The starting design is a 68-residue helical minibinder, modelled against a Roadblock/LAMTOR2 domain-containing protein.

Target sequence: MTAPSTFGLSSEARNLHWLLTNLVEEVPGILSVAVVSSDGLLLLSSDPGRNEEARRTPADRPTGPRGSAADLATIVSGIGSLTIGAARLLEFGGVKHTMIAMDEGSLFVMSISDGSLLGVHGSADCDMSVVAYHMALFVGRAGHVLTPELRSELRKSLESESTGSAR

Starting binder sequence: SEQERAIKLFSRVFERFKKAENGKEYVKITEETVEEMKKEFGKNAGKYYLILIQILIQYLIQKLKKNQ

The binder lays its second and third helices along a helical stretch of the target running from D71 to L90. In the middle, target L82 meets binder F17, T30, Y49, I53 and L56. Toward one end, binder V34 and K38 rest on target L89; toward the other, binder L60 and L64 cover target I75.

All structures and binding outcomes here are computer predictions, not measurements. Each round tests a swap on the incumbent, the best design so far.

## Round 1: G23->N

What happens when G23->N gives a glycine in the binder's second helix a polar side chain? Predicted binding is weaker, and the starting design remains the incumbent.

The glycine only grazes target D39, G40, T74 and S77. Asparagine forms hydrogen bonds with target T74 and the backbone of G40, but binder Y26 loses target G78 and binder L60 loses target I79. Making room for it may disturb the packing elsewhere.

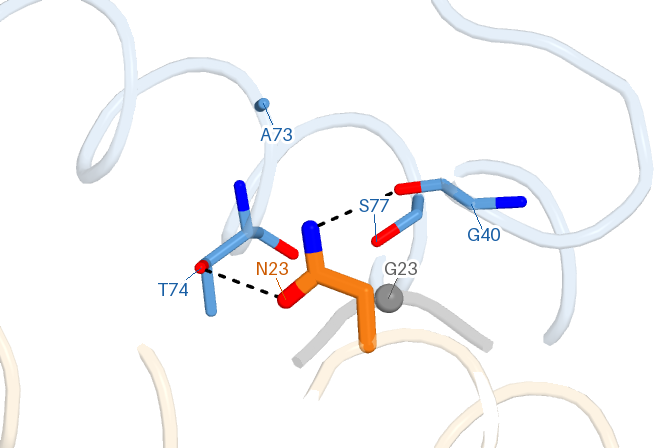
Binder G23->N near target G40, T74 and S77, with the old residue in gray, the new in orange and the target's residues in blue. Only one of the repeated predictions is pictured each time, with dashes for its possible hydrogen bonds; the text counts only contacts that most of the models share.

## Round 2: E35->L

How does E35->L, which removes a charge from the second helix, affect the design? Predicted affinity is about the same, so the glutamate stays.

Binder E35 forms a salt bridge with target R88, whereas leucine finds no lasting partner. The bridge seems to contribute little, as is common when water competes for charged groups.

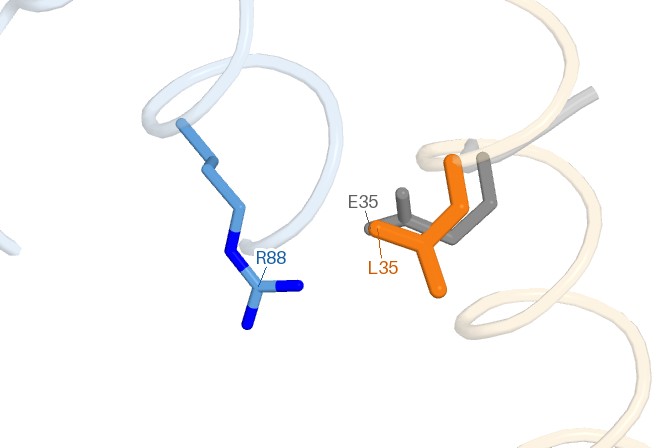
Binder E35->L beside target R88.

## Round 3: L60->W

What does L60->W do by placing a bulky ring in the third helix? It is expected to hurt badly and is dropped.

Binder L60 lies against target I75, G78 and I79. With tryptophan, the binder cannot be placed reliably, so its contacts are unknown. Crowding is a plausible but unconfirmed cause.

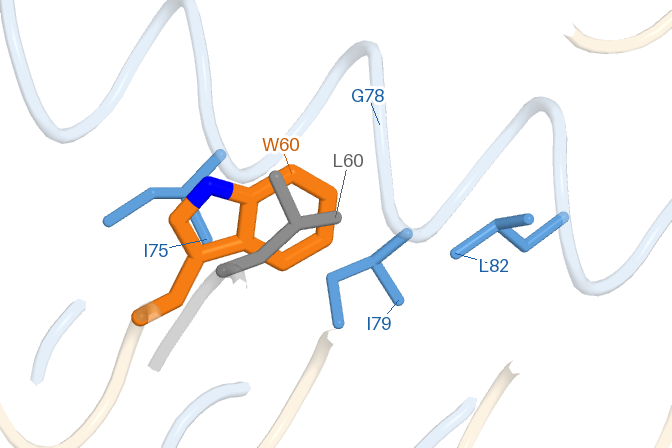
Binder L60->W with target I75, G78, I79 and L82.

## Round 4: T30->L

Does it matter when T30->L makes a central binder position purely hydrophobic? Predicted binding hardly changes, and the incumbent stands.

Both side chains touch target S81 and L82, but only threonine forms a hydrogen bond with S81. That bond may be dispensable, or shifts in the surrounding packing may offset its loss.

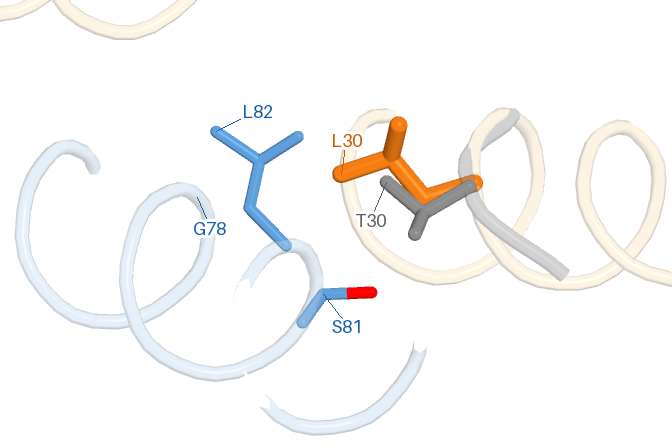
Binder T30->L facing target G78, S81 and L82.

## Round 5: I57->Y

What follows when I57->Y adds a ring and a hydroxyl to the third helix? Predicted affinity increases, and this variant becomes the incumbent.

Isoleucine scarcely reaches target I79, L82 and I100. Tyrosine settles against I79 and L82 and forms a hydrogen bond with target T83. It probably fills spare room while matching a hydrophobic surface that has a polar edge.

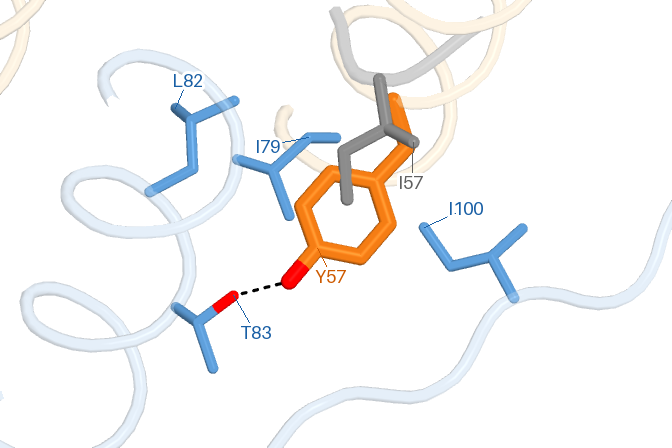
Binder I57->Y among target I79, L82, T83 and I100.

## Round 6: K38->F

How does the binder fare when K38->F trades a flexible, charged side chain for an aromatic one? Predicted binding is far weaker, so lysine is retained.

Binder K38 leans on target L89, which might seem a natural partner for phenylalanine. The variant yields no trustworthy bound arrangement, however, so contacts cannot explain the result.

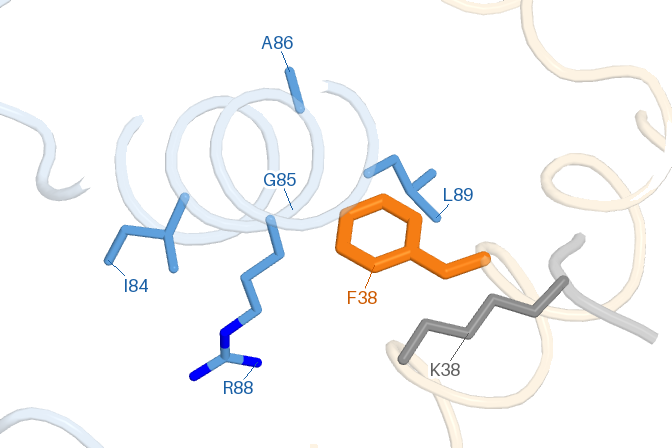
Binder K38->F, overlaid on the earlier design's pose, near target G85, R88 and L89.

## Round 7: N22->T

What comes of N22->T, an exchange of small polar residues in a binder loop? The swap is expected to help, and it joins Y57 in the incumbent.

Asparagine and threonine both merely brush target T74, so the contacts do not explain the gain. An effect on the loop's shape is one possibility.

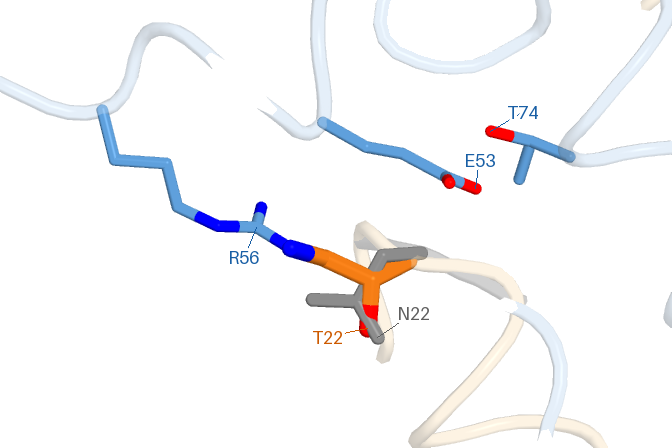
Binder N22->T with target E53, R56 and T74.

## Round 8: F17->Y

Does the hydroxyl added by F17->Y in the first helix make a difference? Predicted affinity stays roughly level, and phenylalanine is kept.

Either ring rests on target L82, and the hydroxyl gains no hydrogen bond to the target. Binder N67 picks up a contact with target D71, to no evident benefit.

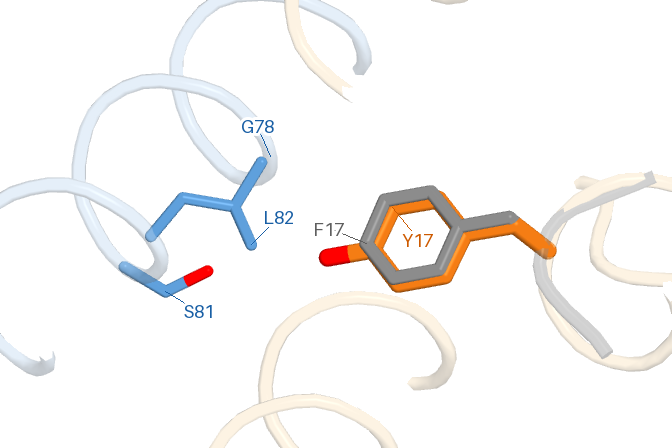
Binder F17->Y beside target G78, S81 and L82.

## Round 9: K24->A

What is the effect of trimming a second-helix side chain with K24->A? Predicted binding is essentially unchanged, as is the incumbent.

In the incumbent, binder K24 touches target L41 and shares a backbone hydrogen bond with target G40. Alanine only skims that loop, and binder Q68 loses its packing against target H121. These peripheral contacts appear to count for little.

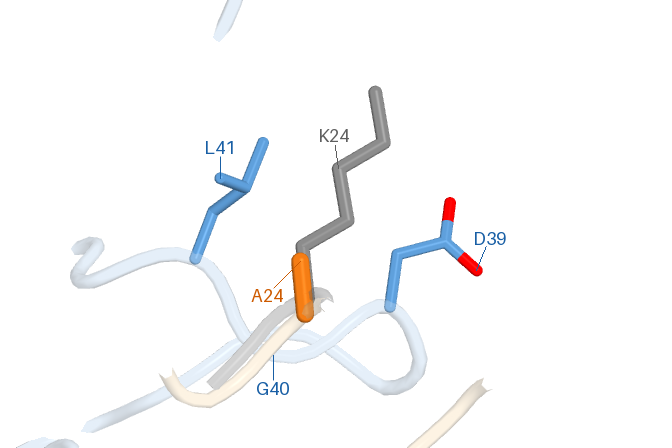
Binder K24->A next to target D39, G40 and L41.

## Round 10: F17->I

What if F17->I keeps this binder position hydrophobic but removes its ring? Predicted affinity decreases sharply, and the swap is discarded.

Phenylalanine reaches target L82, while isoleucine holds no consistent contact with the target. Binder Q68 also loses a hydrogen bond to target H121. Since tyrosine is tolerated here, the reach of an aromatic ring seems to matter.

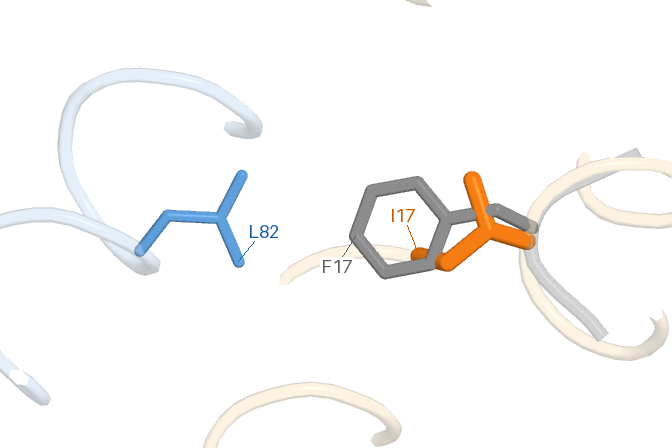
Binder F17->I opposite target L82.

## Round 11: L64->F

How does L64->F, near the end of the third helix, play out? Predicted binding is stronger, so the incumbent now carries F64 along with T22 and Y57.

Leucine touches target I75; phenylalanine keeps that contact and extends to target D71, L72, L107 and H121. Nearby, binder N67 meets target D71, while binder Q68 lets go of H121. The broad ring probably fills this largely hydrophobic recess more fully.

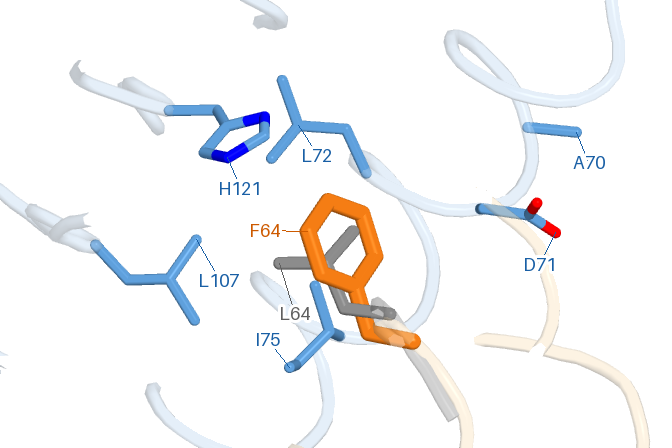
Binder L64->F among target D71, L72, I75, L107 and H121.

## Round 12: F64->A

What happens when F64->A cuts the same side chain to a methyl group? Predicted affinity is lower, and phenylalanine stays.

Alanine retains target I75 but gives up D71, L72, L107 and H121. With both leucine and alanine trailing phenylalanine, coverage of this patch is the likely advantage.

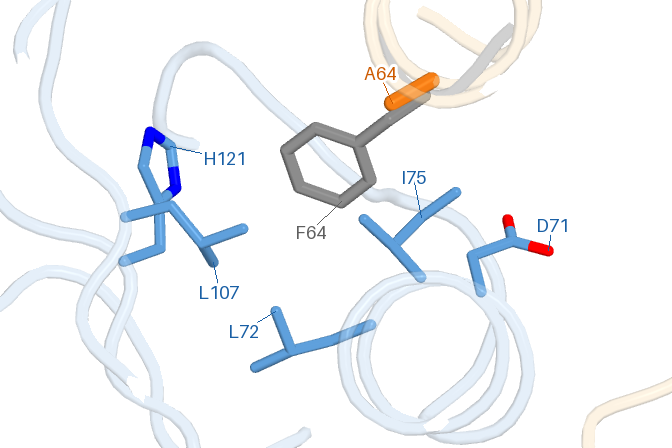
Binder F64->A with target D71, L72, I75, L107 and H121.

## Round 13: V34->F

What does a ring do in the second helix, through V34->F? It is expected to hurt greatly, so the incumbent keeps valine.

Valine sits against target G85 and L89. Phenylalanine touches both and adds target R88, so lost contacts are not the explanation. Glycine leaves the target's backbone exposed here, and a compact side chain may let the helices fit together more comfortably.

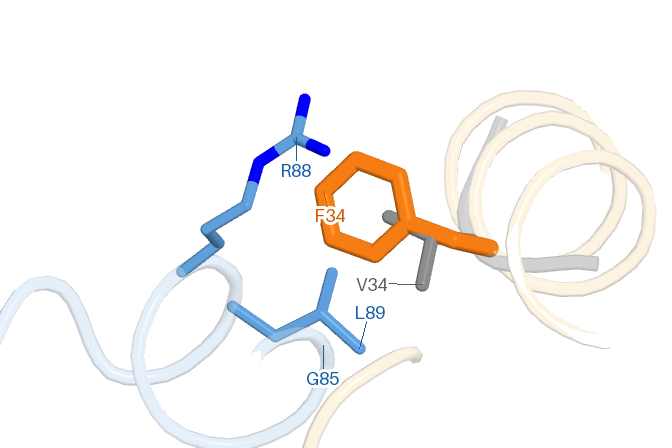
Binder V34->F against target G85, R88 and L89.

## Round 14: G23->Y

How does the design respond to G23->Y, which puts an aromatic residue in place of glycine? Predicted binding becomes much weaker, and glycine remains.

Where glycine makes only glancing contact, tyrosine presses on target V36, S37, S38, S77, S81 and L117. Meanwhile, binder K24 and V27 lose their hold on the target's D39 to L41 loop. Together with the asparagine result, this suggests that added bulk here disturbs how the binder sits.

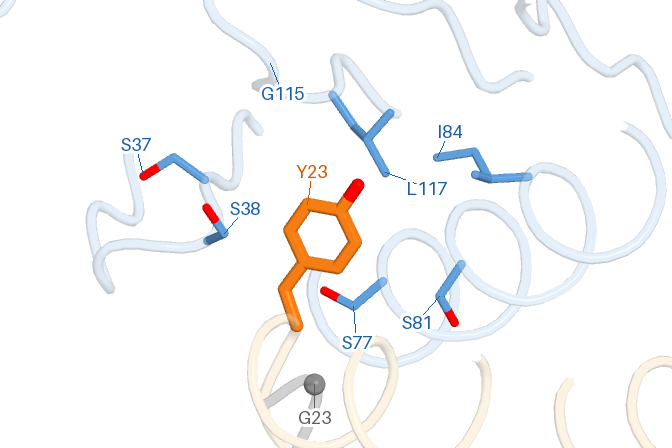
Binder G23->Y near target S37, S38, S77, S81 and L117.

## Round 15: Y49->R

What results when Y49->R brings a positive charge to the third helix? Predicted affinity is far lower, and the swap is set aside.

Both residues contact target L82, G85, A86 and L89 and form a hydrogen bond with the backbone of L82. Those similar contacts do not explain the drop, though binder F64 does lose target L107. A likely cost is burying a charge against a nonpolar surface.

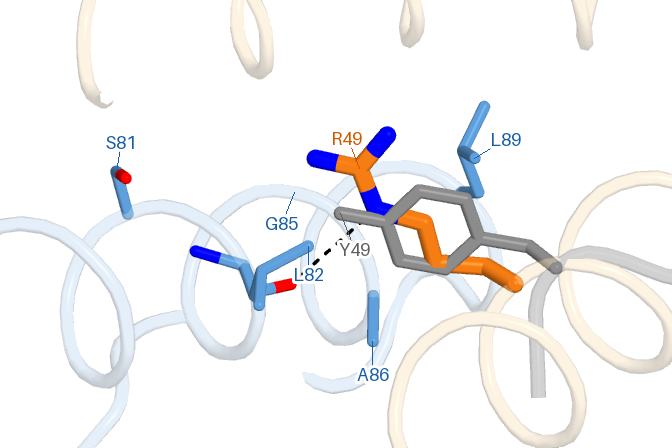
Binder Y49->R facing target L82, G85, A86 and L89.

## Round 16: K24->P

Does stiffening the binder's backbone with K24->P change anything? There is little difference in predicted binding, and lysine stays.

Proline touches target G40 and L41 but lacks lysine's backbone hydrogen bond to G40. As with alanine, that bond looks optional, and proline is often tolerated near the start of a helix.

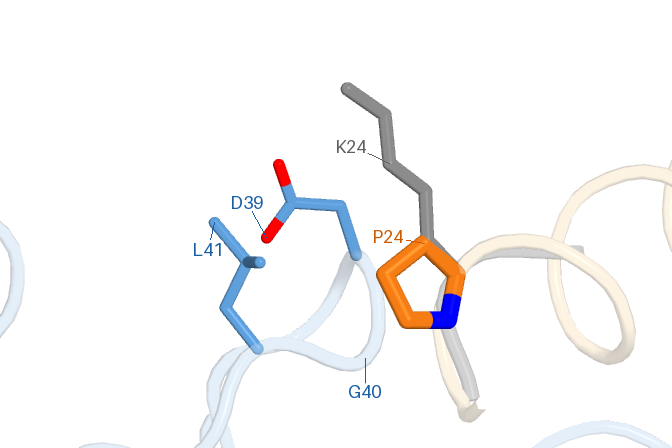
Binder K24->P beside target D39, G40 and L41.

## Round 17: K38->E

What does reversing a binder charge with K38->E bring? Predicted affinity holds about steady, leaving the incumbent in place.

Glutamate preserves lysine's contact with target L89 and adds a salt bridge to target R88. As in round 2, pairing with this arginine seems to be worth little.

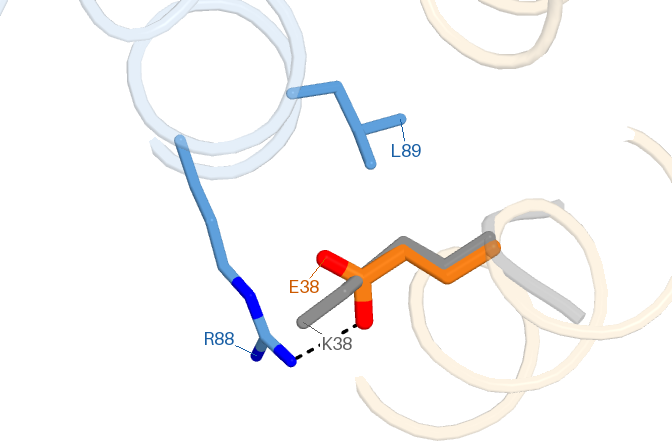
Binder K38->E with target R88 and L89.

## Round 18: Y49->W

How does the larger ring of Y49->W compare? Predicted binding is much the same, so tyrosine is retained.

Tryptophan reproduces the packing against target L82, G85, A86 and L89 and the hydrogen bond to the L82 backbone, although binder V34 loses target G85. Set beside arginine, it suggests that this site prefers an uncharged aromatic residue.

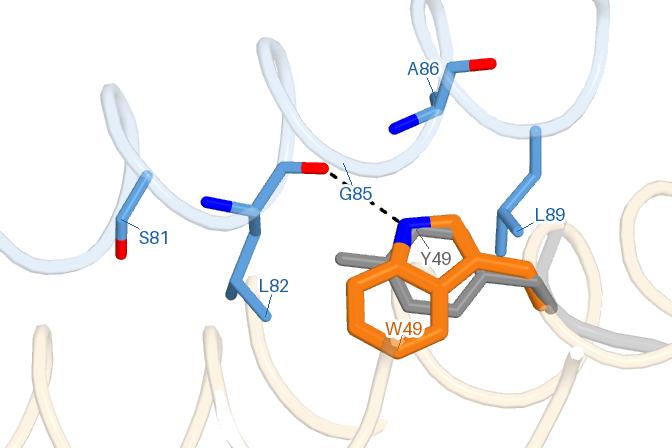
Binder Y49->W against target L82, G85, A86 and L89.

## Round 19: Y57->N

What happens when Y57->N replaces a binder ring with a short polar group? Predicted affinity decreases, and the incumbent keeps tyrosine.

Asparagine still touches target I79 but loses target L82 and the hydrogen bond to T83. It is probably too short to do tyrosine's job, though this swap cannot separate the value of packing from that of the bond.

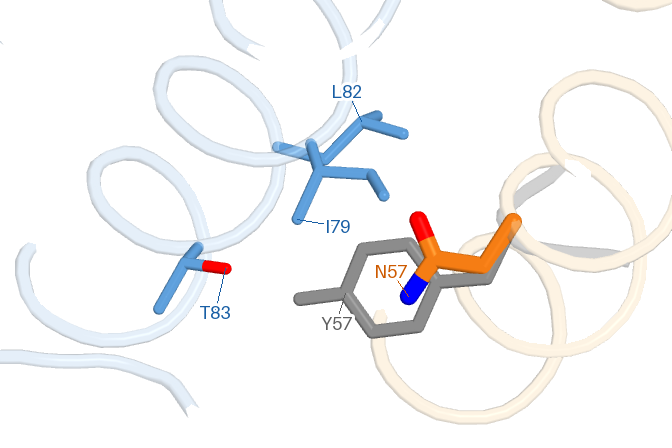
Binder Y57->N near target I79, L82 and T83.

## The resulting design

The best design overall is the incumbent from round 11, carrying N22->T, I57->Y and L64->F. Its predicted binding is far stronger than that of the starting design, and its interface is modelled with confidence.

Final binder sequence: SEQERAIKLFSRVFERFKKAETGKEYVKITEETVEEMKKEFGKNAGKYYLILIQILYQYLIQKFKKNQ

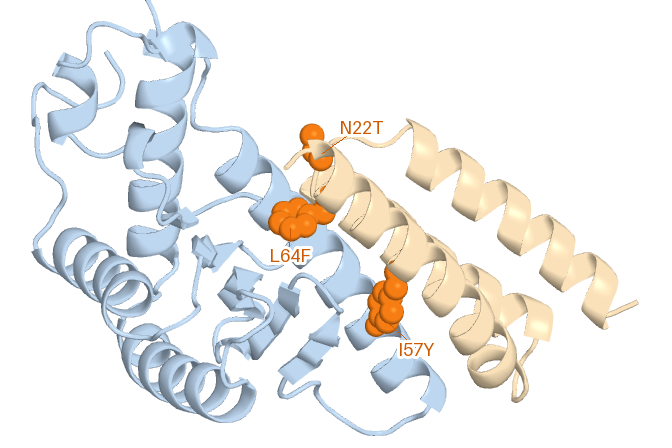
The whole final complex, with the target in pale blue, the binder in pale orange and the changed binder side chains T22, Y57 and F64 as orange spheres.

## What this target wants

The predictions favor hydrophobic coverage of the target from I75 to L89, centered on L82, with aromatic side chains at particular binder positions. Position 17 suits phenylalanine or tyrosine, and position 49 suits tyrosine or tryptophan. Tyrosine at 57 combines packing with a hydrogen bond to target T83, while phenylalanine at 64 covers the patch around target L72, I75 and L107. Threonine is favored at binder position 22, for reasons the contacts leave open.

Elsewhere on the binder, the predictions favor keeping glycine at 23, valine at 34, leucine at 60 and a flexible, charged residue at 38; the aromatic swap tried at each is expected to hurt severely. They also argue against asparagine at 23, isoleucine at 17, arginine at 49 and short side chains at 57 or 64. Salt bridges to target R88 and the hydrogen bonds of binder positions 24 and 30 appear to matter little to predicted affinity. Extra contacts alone are a poor guide: the favored side chain is one whose size and polarity match the surface it faces.